Engineer: How does a nanobody grip a mostly helical surface where charged side chains, many of them acidic, lie among small and nonpolar ones? That is the problem posed by this site on a Streptomyces DUF6415 family natural product biosynthesis protein.

The target sequence is: MSTSLIQEVESALYLARYEPTGERADQLRARLRERIEEFIEPASRYVDALPDNRARDVATSTVTYAGRLVTMAGPFDPVAELRLLAGSAEAVSVYAAPRDRTPRMRE

The starting nanobody is: DVQLQASGGGSVQAGGSLRLSCVASQNILSVSLMGWYRQVPGSQRERVALIFKDVSSSAGSVEGRFTISRDNAKNSIYLQMNNLKPEDSAVYYCRARRSRDYWGQGTQVTVSS

In silico complex, binder last:
Amino acid sequence: MSTSLIQEVESALYLARYEPTGERADQLRARLRERIEEFIEPASRYVDALPDNRARDVATSTVTYAGRLVTMAGPFDPVAELRLLAGSAEAVSVYAAPRDRTPRMRE
Amino acid sequence: DVQLQASGGGSVQAGGSLRLSCVASQNILSVSLMGWYRQVPGSQRERVALIFKDVSSSAGSVEGRFTISRDNAKNSIYLQMNNLKPEDSAVYYCRARRSRDYWGQGTQVTVSS
């Protein structure tokens, strides 16, 4: 997950708590929606390559939820929207990351 | 590497209806966020409608008048436009968001008074 995405997620949780409406919050919601749009297709490709089991079912639900979230017009509760967008962007970013970066088990 | 082909534009009088179609060259509707956008000269493209799987929405300026839909068997999305107004005149583009944006070539909609 990129440094800028980490900062965007942390900012979203801060704004959700202290300033959930206004220009800063609106800009961050739009930014997180764009992040999710960037991730949907590469995350879907990764998920489709997983073995057909429970882990794949969970990953598919995660990507599907994120795509539905950015498609829906609202209206949303401003606090909930910031938290949902941040959580979804973070979750799908894991599936959109290059797969060759897996750490080796140490034993 | 997906191609989008938009059609169905034309001239119509205010209050009329048109149906736009966008055909994808590959079966992408199950994984892609798709939509319709419009642009008048000198302005940025404006989102009109989005669809992803079983969920869709329309922009507030066209809510209740425009409906986006899909047909997975035909690799197509549609925009049903009812009660058209002169301010709806624009070039309409379909979009598929994948790892990058894919845009159709556009189809002109002209609504006269």

Analyst: The structures and outcomes here all come from computation, not measurement. Numbering runs sequentially along each chain, with no antibody scheme. At the start, the binder's CDR1 and CDR3 face the target's Glu37, Glu41 and Ser44, while CDR2 reaches Ile40, Gly67, Arg68 and Thr71. Each mutant is compared with the baseline, the best design so far.

Engineer: Does L50V push the binder's affinity up or down?

Analyst: Neither, it seems, in the prediction. In CDR2, valine rests on the target's Thr71 just as leucine does. New hydrogen bonds from the binder's Ser32 to the target's Glu41, and from its Arg47 to the target's Val70 backbone, bring no net benefit. Leu50 stays.

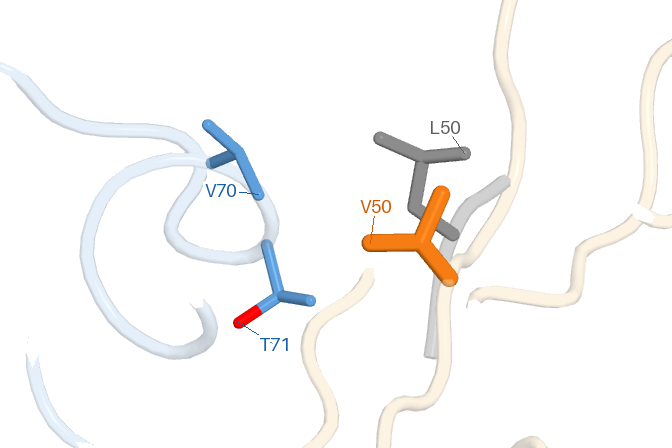
L50V beside the target's Val70 and Thr71, with the old side chain gray, the new one orange and target residues blue. In every panel, a dashed line is a polar contact in that particular model; the text counts only contacts that most of the models share.

Engineer: What does L33F/L50F do to the strength of the complex?

Analyst: It is predicted to weaken it greatly. Leu33 in CDR1 and Leu50 lie against the target's Glu37 and Thr71, respectively, but with two phenylalanines no reliable binding pose emerges. Crowding is plausible, though either ring could be responsible.

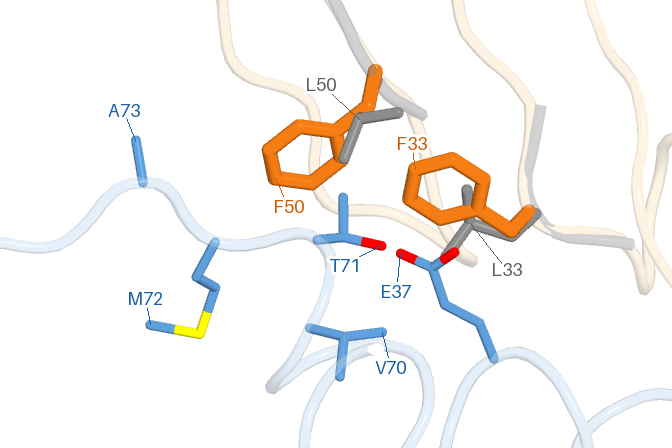
L33F/L50F laid onto the baseline's pose, near the target's Glu37, Val70 and Thr71.

Engineer: Should R98N be considered a gain-of-binding mutant?

Analyst: No, it loses predicted binding. Arg98 in CDR3 forms a salt bridge with the target's Glu41, but also sits near the like charge of the target's Arg45. Asparagine still touches Glu41 and sheds both charge interactions, perhaps giving up the attraction with too little in return.

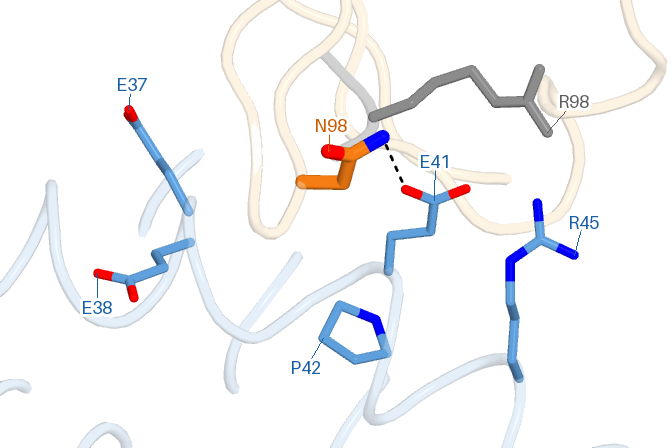
R98N with the target's Glu41, Arg45 and neighboring residues.

Engineer: I'd welcome your opinion on whether V55S/R98L moves affinity up or down.

Analyst: Up, by the prediction, and this becomes the baseline. In CDR2, Ser55 keeps valine's contact with the target's Arg68. Leu98 gives up the salt bridge and the repulsion, as asparagine does, but may fit better along the carbon stretch of the target's Glu41. The credit cannot be divided between the two changes.

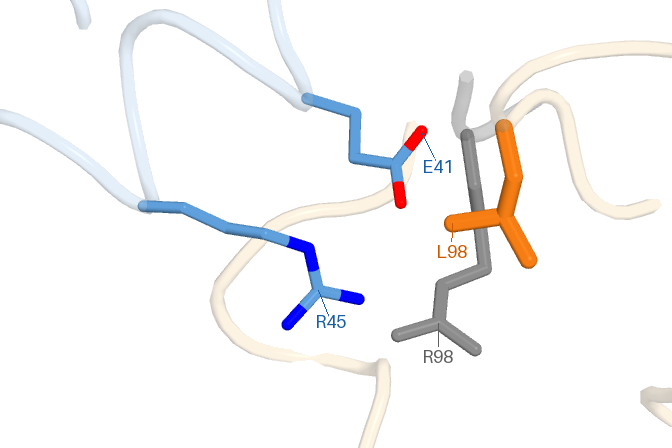
R98L beside the target's Glu41 and Arg45.

Engineer: How does L50N/S57F affect the complex?

Analyst: It weakens the modelled complex. Asn50 remains against the target's Thr71. In CDR2, Ser57 hydrogen-bonds to that residue's backbone, whereas phenylalanine spreads over the target's Thr71, Met72 and Ala73 without the bond. Either the missing bond or the more polar residue at 50 could explain the drop.

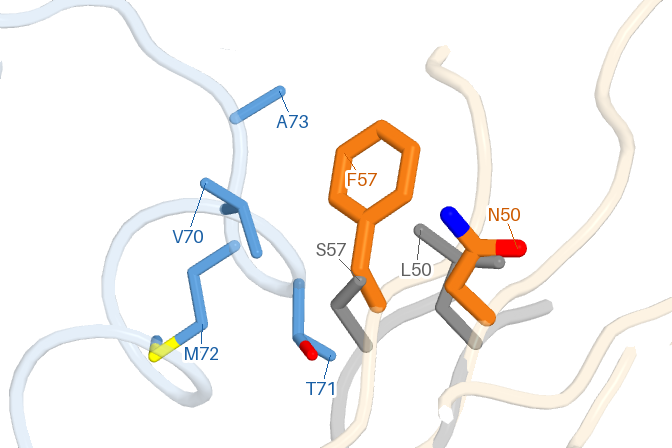
L50N/S57F near the target's Val70, Thr71, Met72 and Ala73.

Engineer: Does V31T count as a gain in binding?

Analyst: No, it is expected to lose binding. Val31 in CDR1 nestles against the target's Glu41, Ser44 and Arg45, while threonine retains only Ser44. The two are similar in shape, so the methyl group that becomes a hydroxyl probably matters for packing, even among polar neighbors.

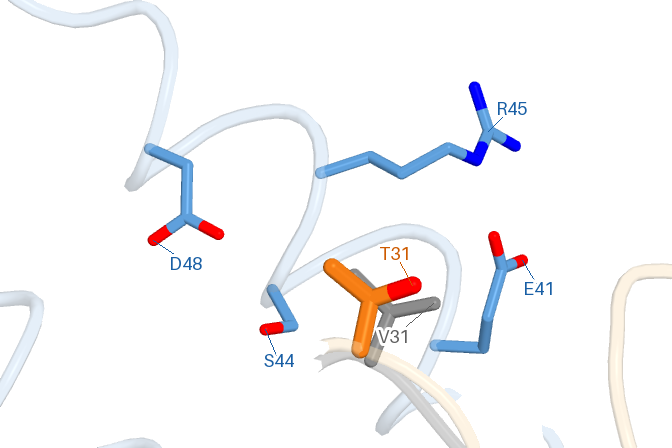
V31T with the target's Glu41, Ser44, Arg45 and Asp48.

Engineer: Which way does L98I move affinity?

Analyst: Sharply down, in the prediction. Both isomers lie against the target's Glu41, so the contacts don't explain it. Isoleucine branches closer to the backbone, which might disturb the shape of CDR3.

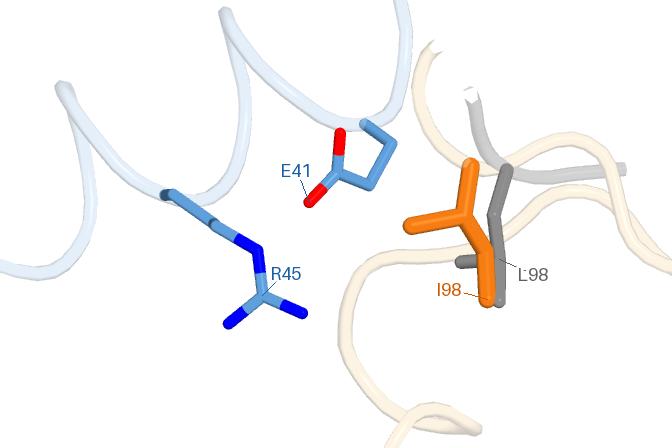
L98I beside the target's Glu41 and Arg45.

Engineer: What does F52L/S55R do to binding strength?

Analyst: The predicted strength falls steeply. Phe52 in CDR2 covers the target's Ile40, Val63 and Gly67, and Ser55 meets the target's Arg68. The mutant has no dependable pose. Losing the ring could be responsible, as could putting one arginine near another.

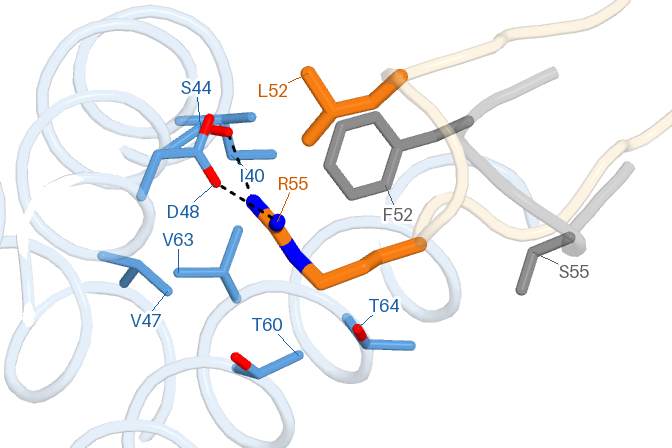
F52L/S55R with target residues including Ile40, Ser44, Val63 and Thr64.

Engineer: Is S99D a gain-of-binding mutant?

Analyst: No, computed binding is about neutral. Ser99 in CDR3 hydrogen-bonds through its backbone to the target's Glu41, while aspartate only grazes that residue. The bond appears dispensable, but the baseline keeps its serine.

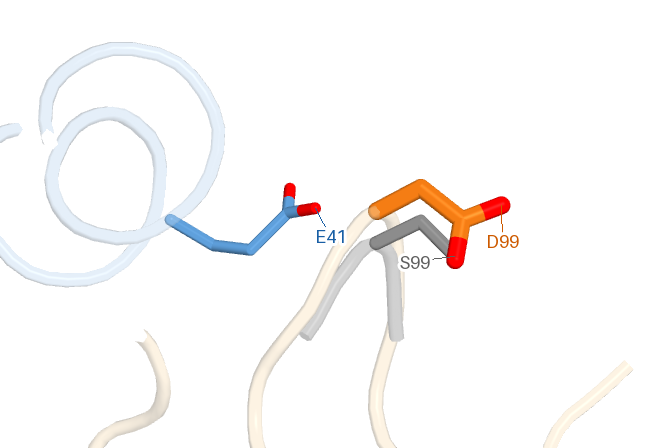
S99D near the target's Glu41.

Engineer: Does S57G raise or lower affinity?

Analyst: It raises predicted affinity and is carried forward. Serine's hydrogen bond to the target's Thr71 backbone becomes a backbone-to-backbone bond, and the binder's Leu33 now reaches the target's Val70. With no side chain, glycine may let the two main chains meet more comfortably.

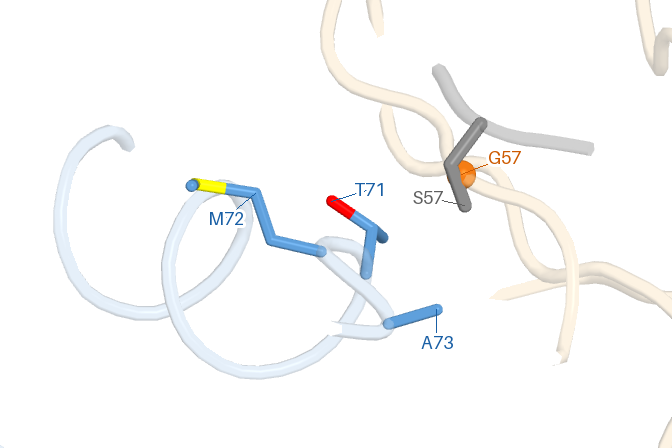
S57G beside the target's Thr71, Met72 and Ala73.

Engineer: What happens to the complex with L50H/S56L?

Analyst: It is modelled as much weaker. His50 keeps leucine's contact with the target's Thr71 and adds a hydrogen bond to it. In CDR2, Ser56 brushes Thr71, but Leu56 finds no consistent partner. The binder also loses Gly57's backbone bond and Leu33's contact with the target's Val70, which may outweigh the new bond. Neither change can be blamed alone.

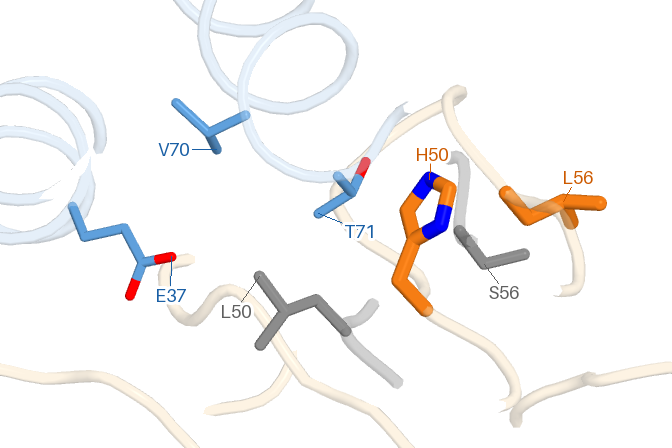
L50H/S56L with the target's Glu37, Val70 and Thr71.

Engineer: Should F52Y/G57Q be considered a gain?

Analyst: No, it suffers a large predicted loss. Tyr52 preserves the ring's contacts and adds a hydrogen bond to the target's Ser44. Gln57 trades glycine's bond with the target's Thr71 for contact with Met72 and Ala73, plus a bond to the Ala73 backbone. That shift resembles Phe57's, so leaving Thr71 may be costly, although the tyrosine could contribute too.

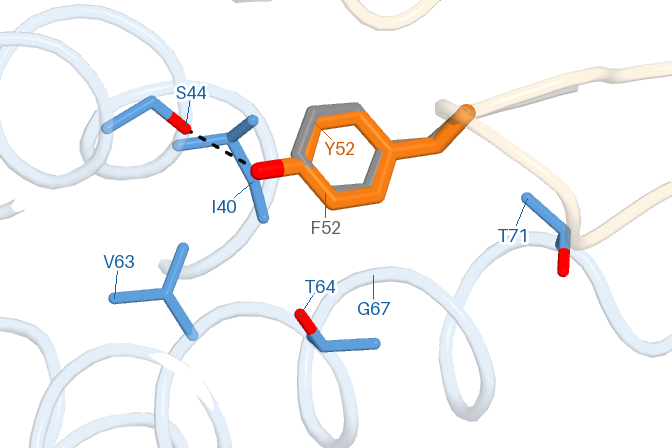
F52Y with target residues including Ile40, Ser44, Val63 and Gly67.

Engineer: And does F52M send affinity up or down?

Analyst: Far down, as computed. Methionine reaches the target's Ile40 and Gly67 but misses Val63. The binder's Leu33 loses the target's Val70, and a new hydrogen bond from Ser55 to the target's Thr71 doesn't compensate. Glycine leaves an open spot on a helix, which a flat ring probably covers better than a flexible chain.

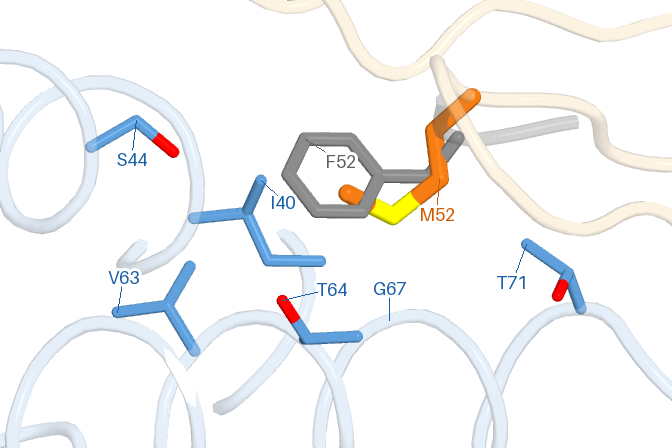
F52M with target residues including Ile40, Val63, Gly67 and Thr71.

Engineer: What does L98E do to the strength of the complex?

Analyst: It weakens it, in the prediction. Glutamate still touches the target's Glu41, but brings a like charge close to it. The binder's Val31 loses the target's Glu41 and Ser44, and Leu33 shifts from the target's Val70 to Ile40. The binder gains a Lys53 hydrogen bond to the target's Ser44 and an Arg97 salt bridge to Glu37, but repulsion and lost packing seem to prevail.

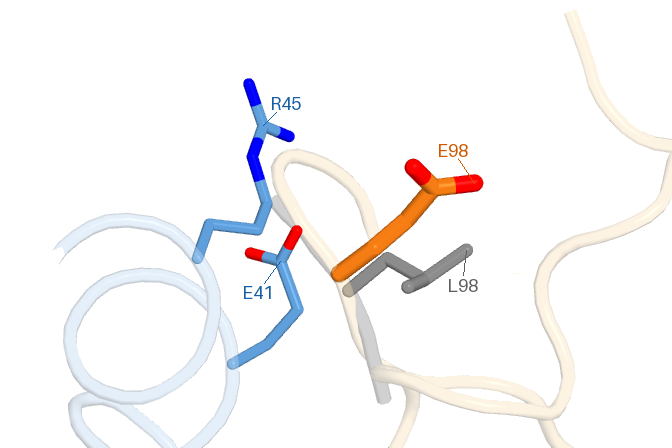
L98E beside the target's Glu41 and Arg45.

Engineer: Does L33H gain binding?

Analyst: No, predicted binding drops. Histidine keeps leucine's contacts with the target's Glu37 and Val70, adds Ile40 and Gly67, and hydrogen-bonds to the Gly67 backbone. Other contacts appear elsewhere, including bonds to the target's Thr64 and Thr71, yet the binder's Phe52 loses the target's Val63. The polar ring may be intruding on the patch that Phe52 covers.

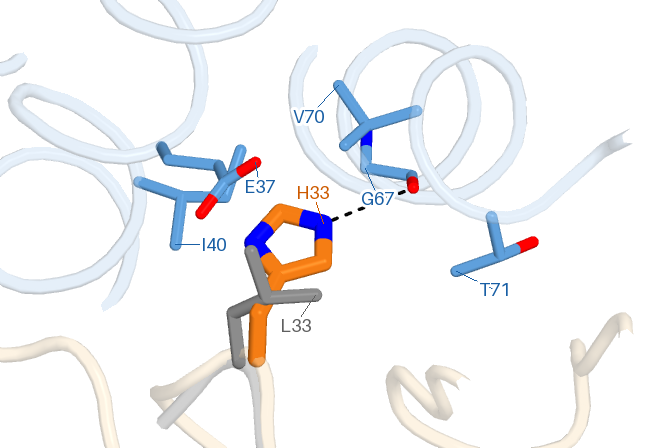
L33H with the target's Glu37, Ile40, Gly67, Val70 and Thr71.

Engineer: What is your opinion of L33V: affinity up or down?

Analyst: Up, in the prediction, making it the baseline. Valine gives up leucine's contacts with the target's Glu37 and Val70 and settles on Ile40. A compact nonpolar side chain may leave more room for the binder's Phe52, which also leans on Ile40.

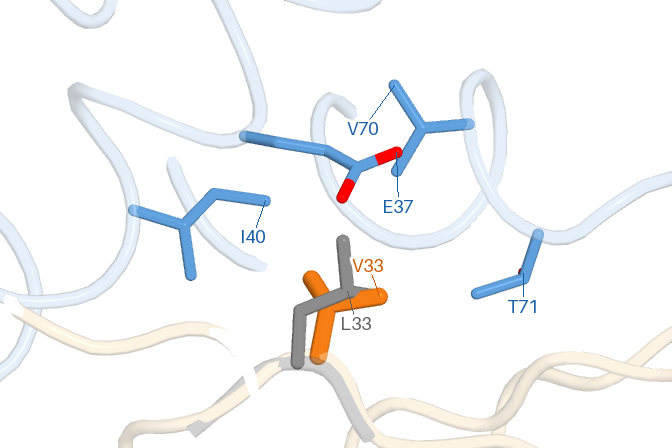
L33V with the target's Glu37, Ile40, Val70 and Thr71.

Engineer: How does V31S affect the complex's strength?

Analyst: It is predicted to weaken it. Valine fits against the target's Glu41, Ser44 and Arg45, while serine only skims Ile40, Glu41 and Ser44. As with threonine, losing nonpolar surface seems to loosen the fit.

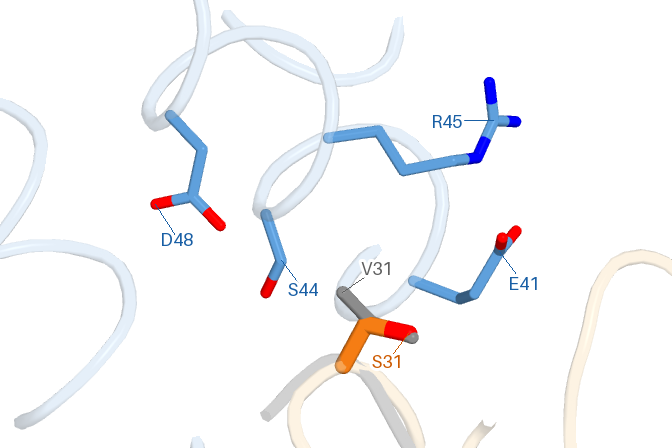
V31S with the target's Glu41, Ser44, Arg45 and Asp48.

Engineer: Should L98W be considered a gain-of-binding mutant?

Analyst: No, it loses modelled binding. Tryptophan extends leucine's contact with the target's Glu41 to Arg45, but the binder's Arg97 loses its salt bridge to the target's Glu34. The bulky ring may shift CDR3.

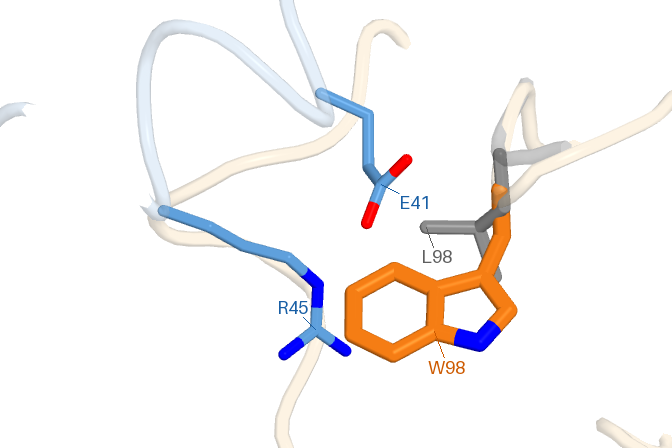
L98W beside the target's Glu41 and Arg45.

Engineer: Which design comes out best overall?

Analyst: The one carrying L33V/V55S/S57G/R98L. It is predicted to bind far better than the start, with a confidently modelled interface.

Its sequence is: DVQLQASGGGSVQAGGSLRLSCVASQNILSVSVMGWYRQVPGSQRERVALIFKDSSGSAGSVEGRFTISRDNAKNSIYLQMNNLKPEDSAVYYCRARLSRDYWGQGTQVTVSS

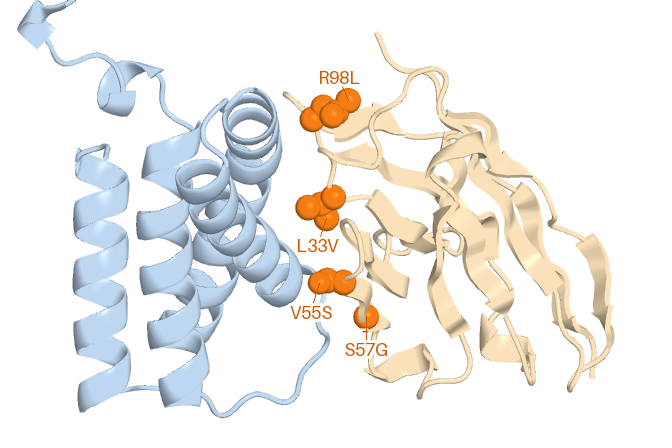
The whole final complex, with the target pale blue, the binder pale orange and side chains that differ from the start as orange spheres.

Engineer: So what does this target want from a binder?

Analyst: The predictions favor closely fitted nonpolar side chains with salt bridges alongside. The binder's Phe52 covers the target's Ile40, Val63 and Gly67, with a compact Val33 also on Ile40. Val31 and Leu98 lie against the target's Glu41, showing that a charged residue can offer a packing surface. Arg95 and Arg97 pair with the target's Glu37 and Glu34, respectively, though neither arginine is varied here.

In CDR2, glycine is favored at 57, bonding backbone to backbone with the target's Thr71, and leucine or valine serves at 50. Ser55 sits by the target's Arg68, but its own contribution is uncertain.

The predictions argue against polar replacements at 31, histidine at 33, methionine at 52, and isoleucine, asparagine, glutamate or tryptophan at 98. Rings at 33 or 50 and large side chains at 57 also look risky, though that evidence comes mostly from paired changes. Extra contacts and hydrogen bonds are not favored when they come at the expense of the existing fit.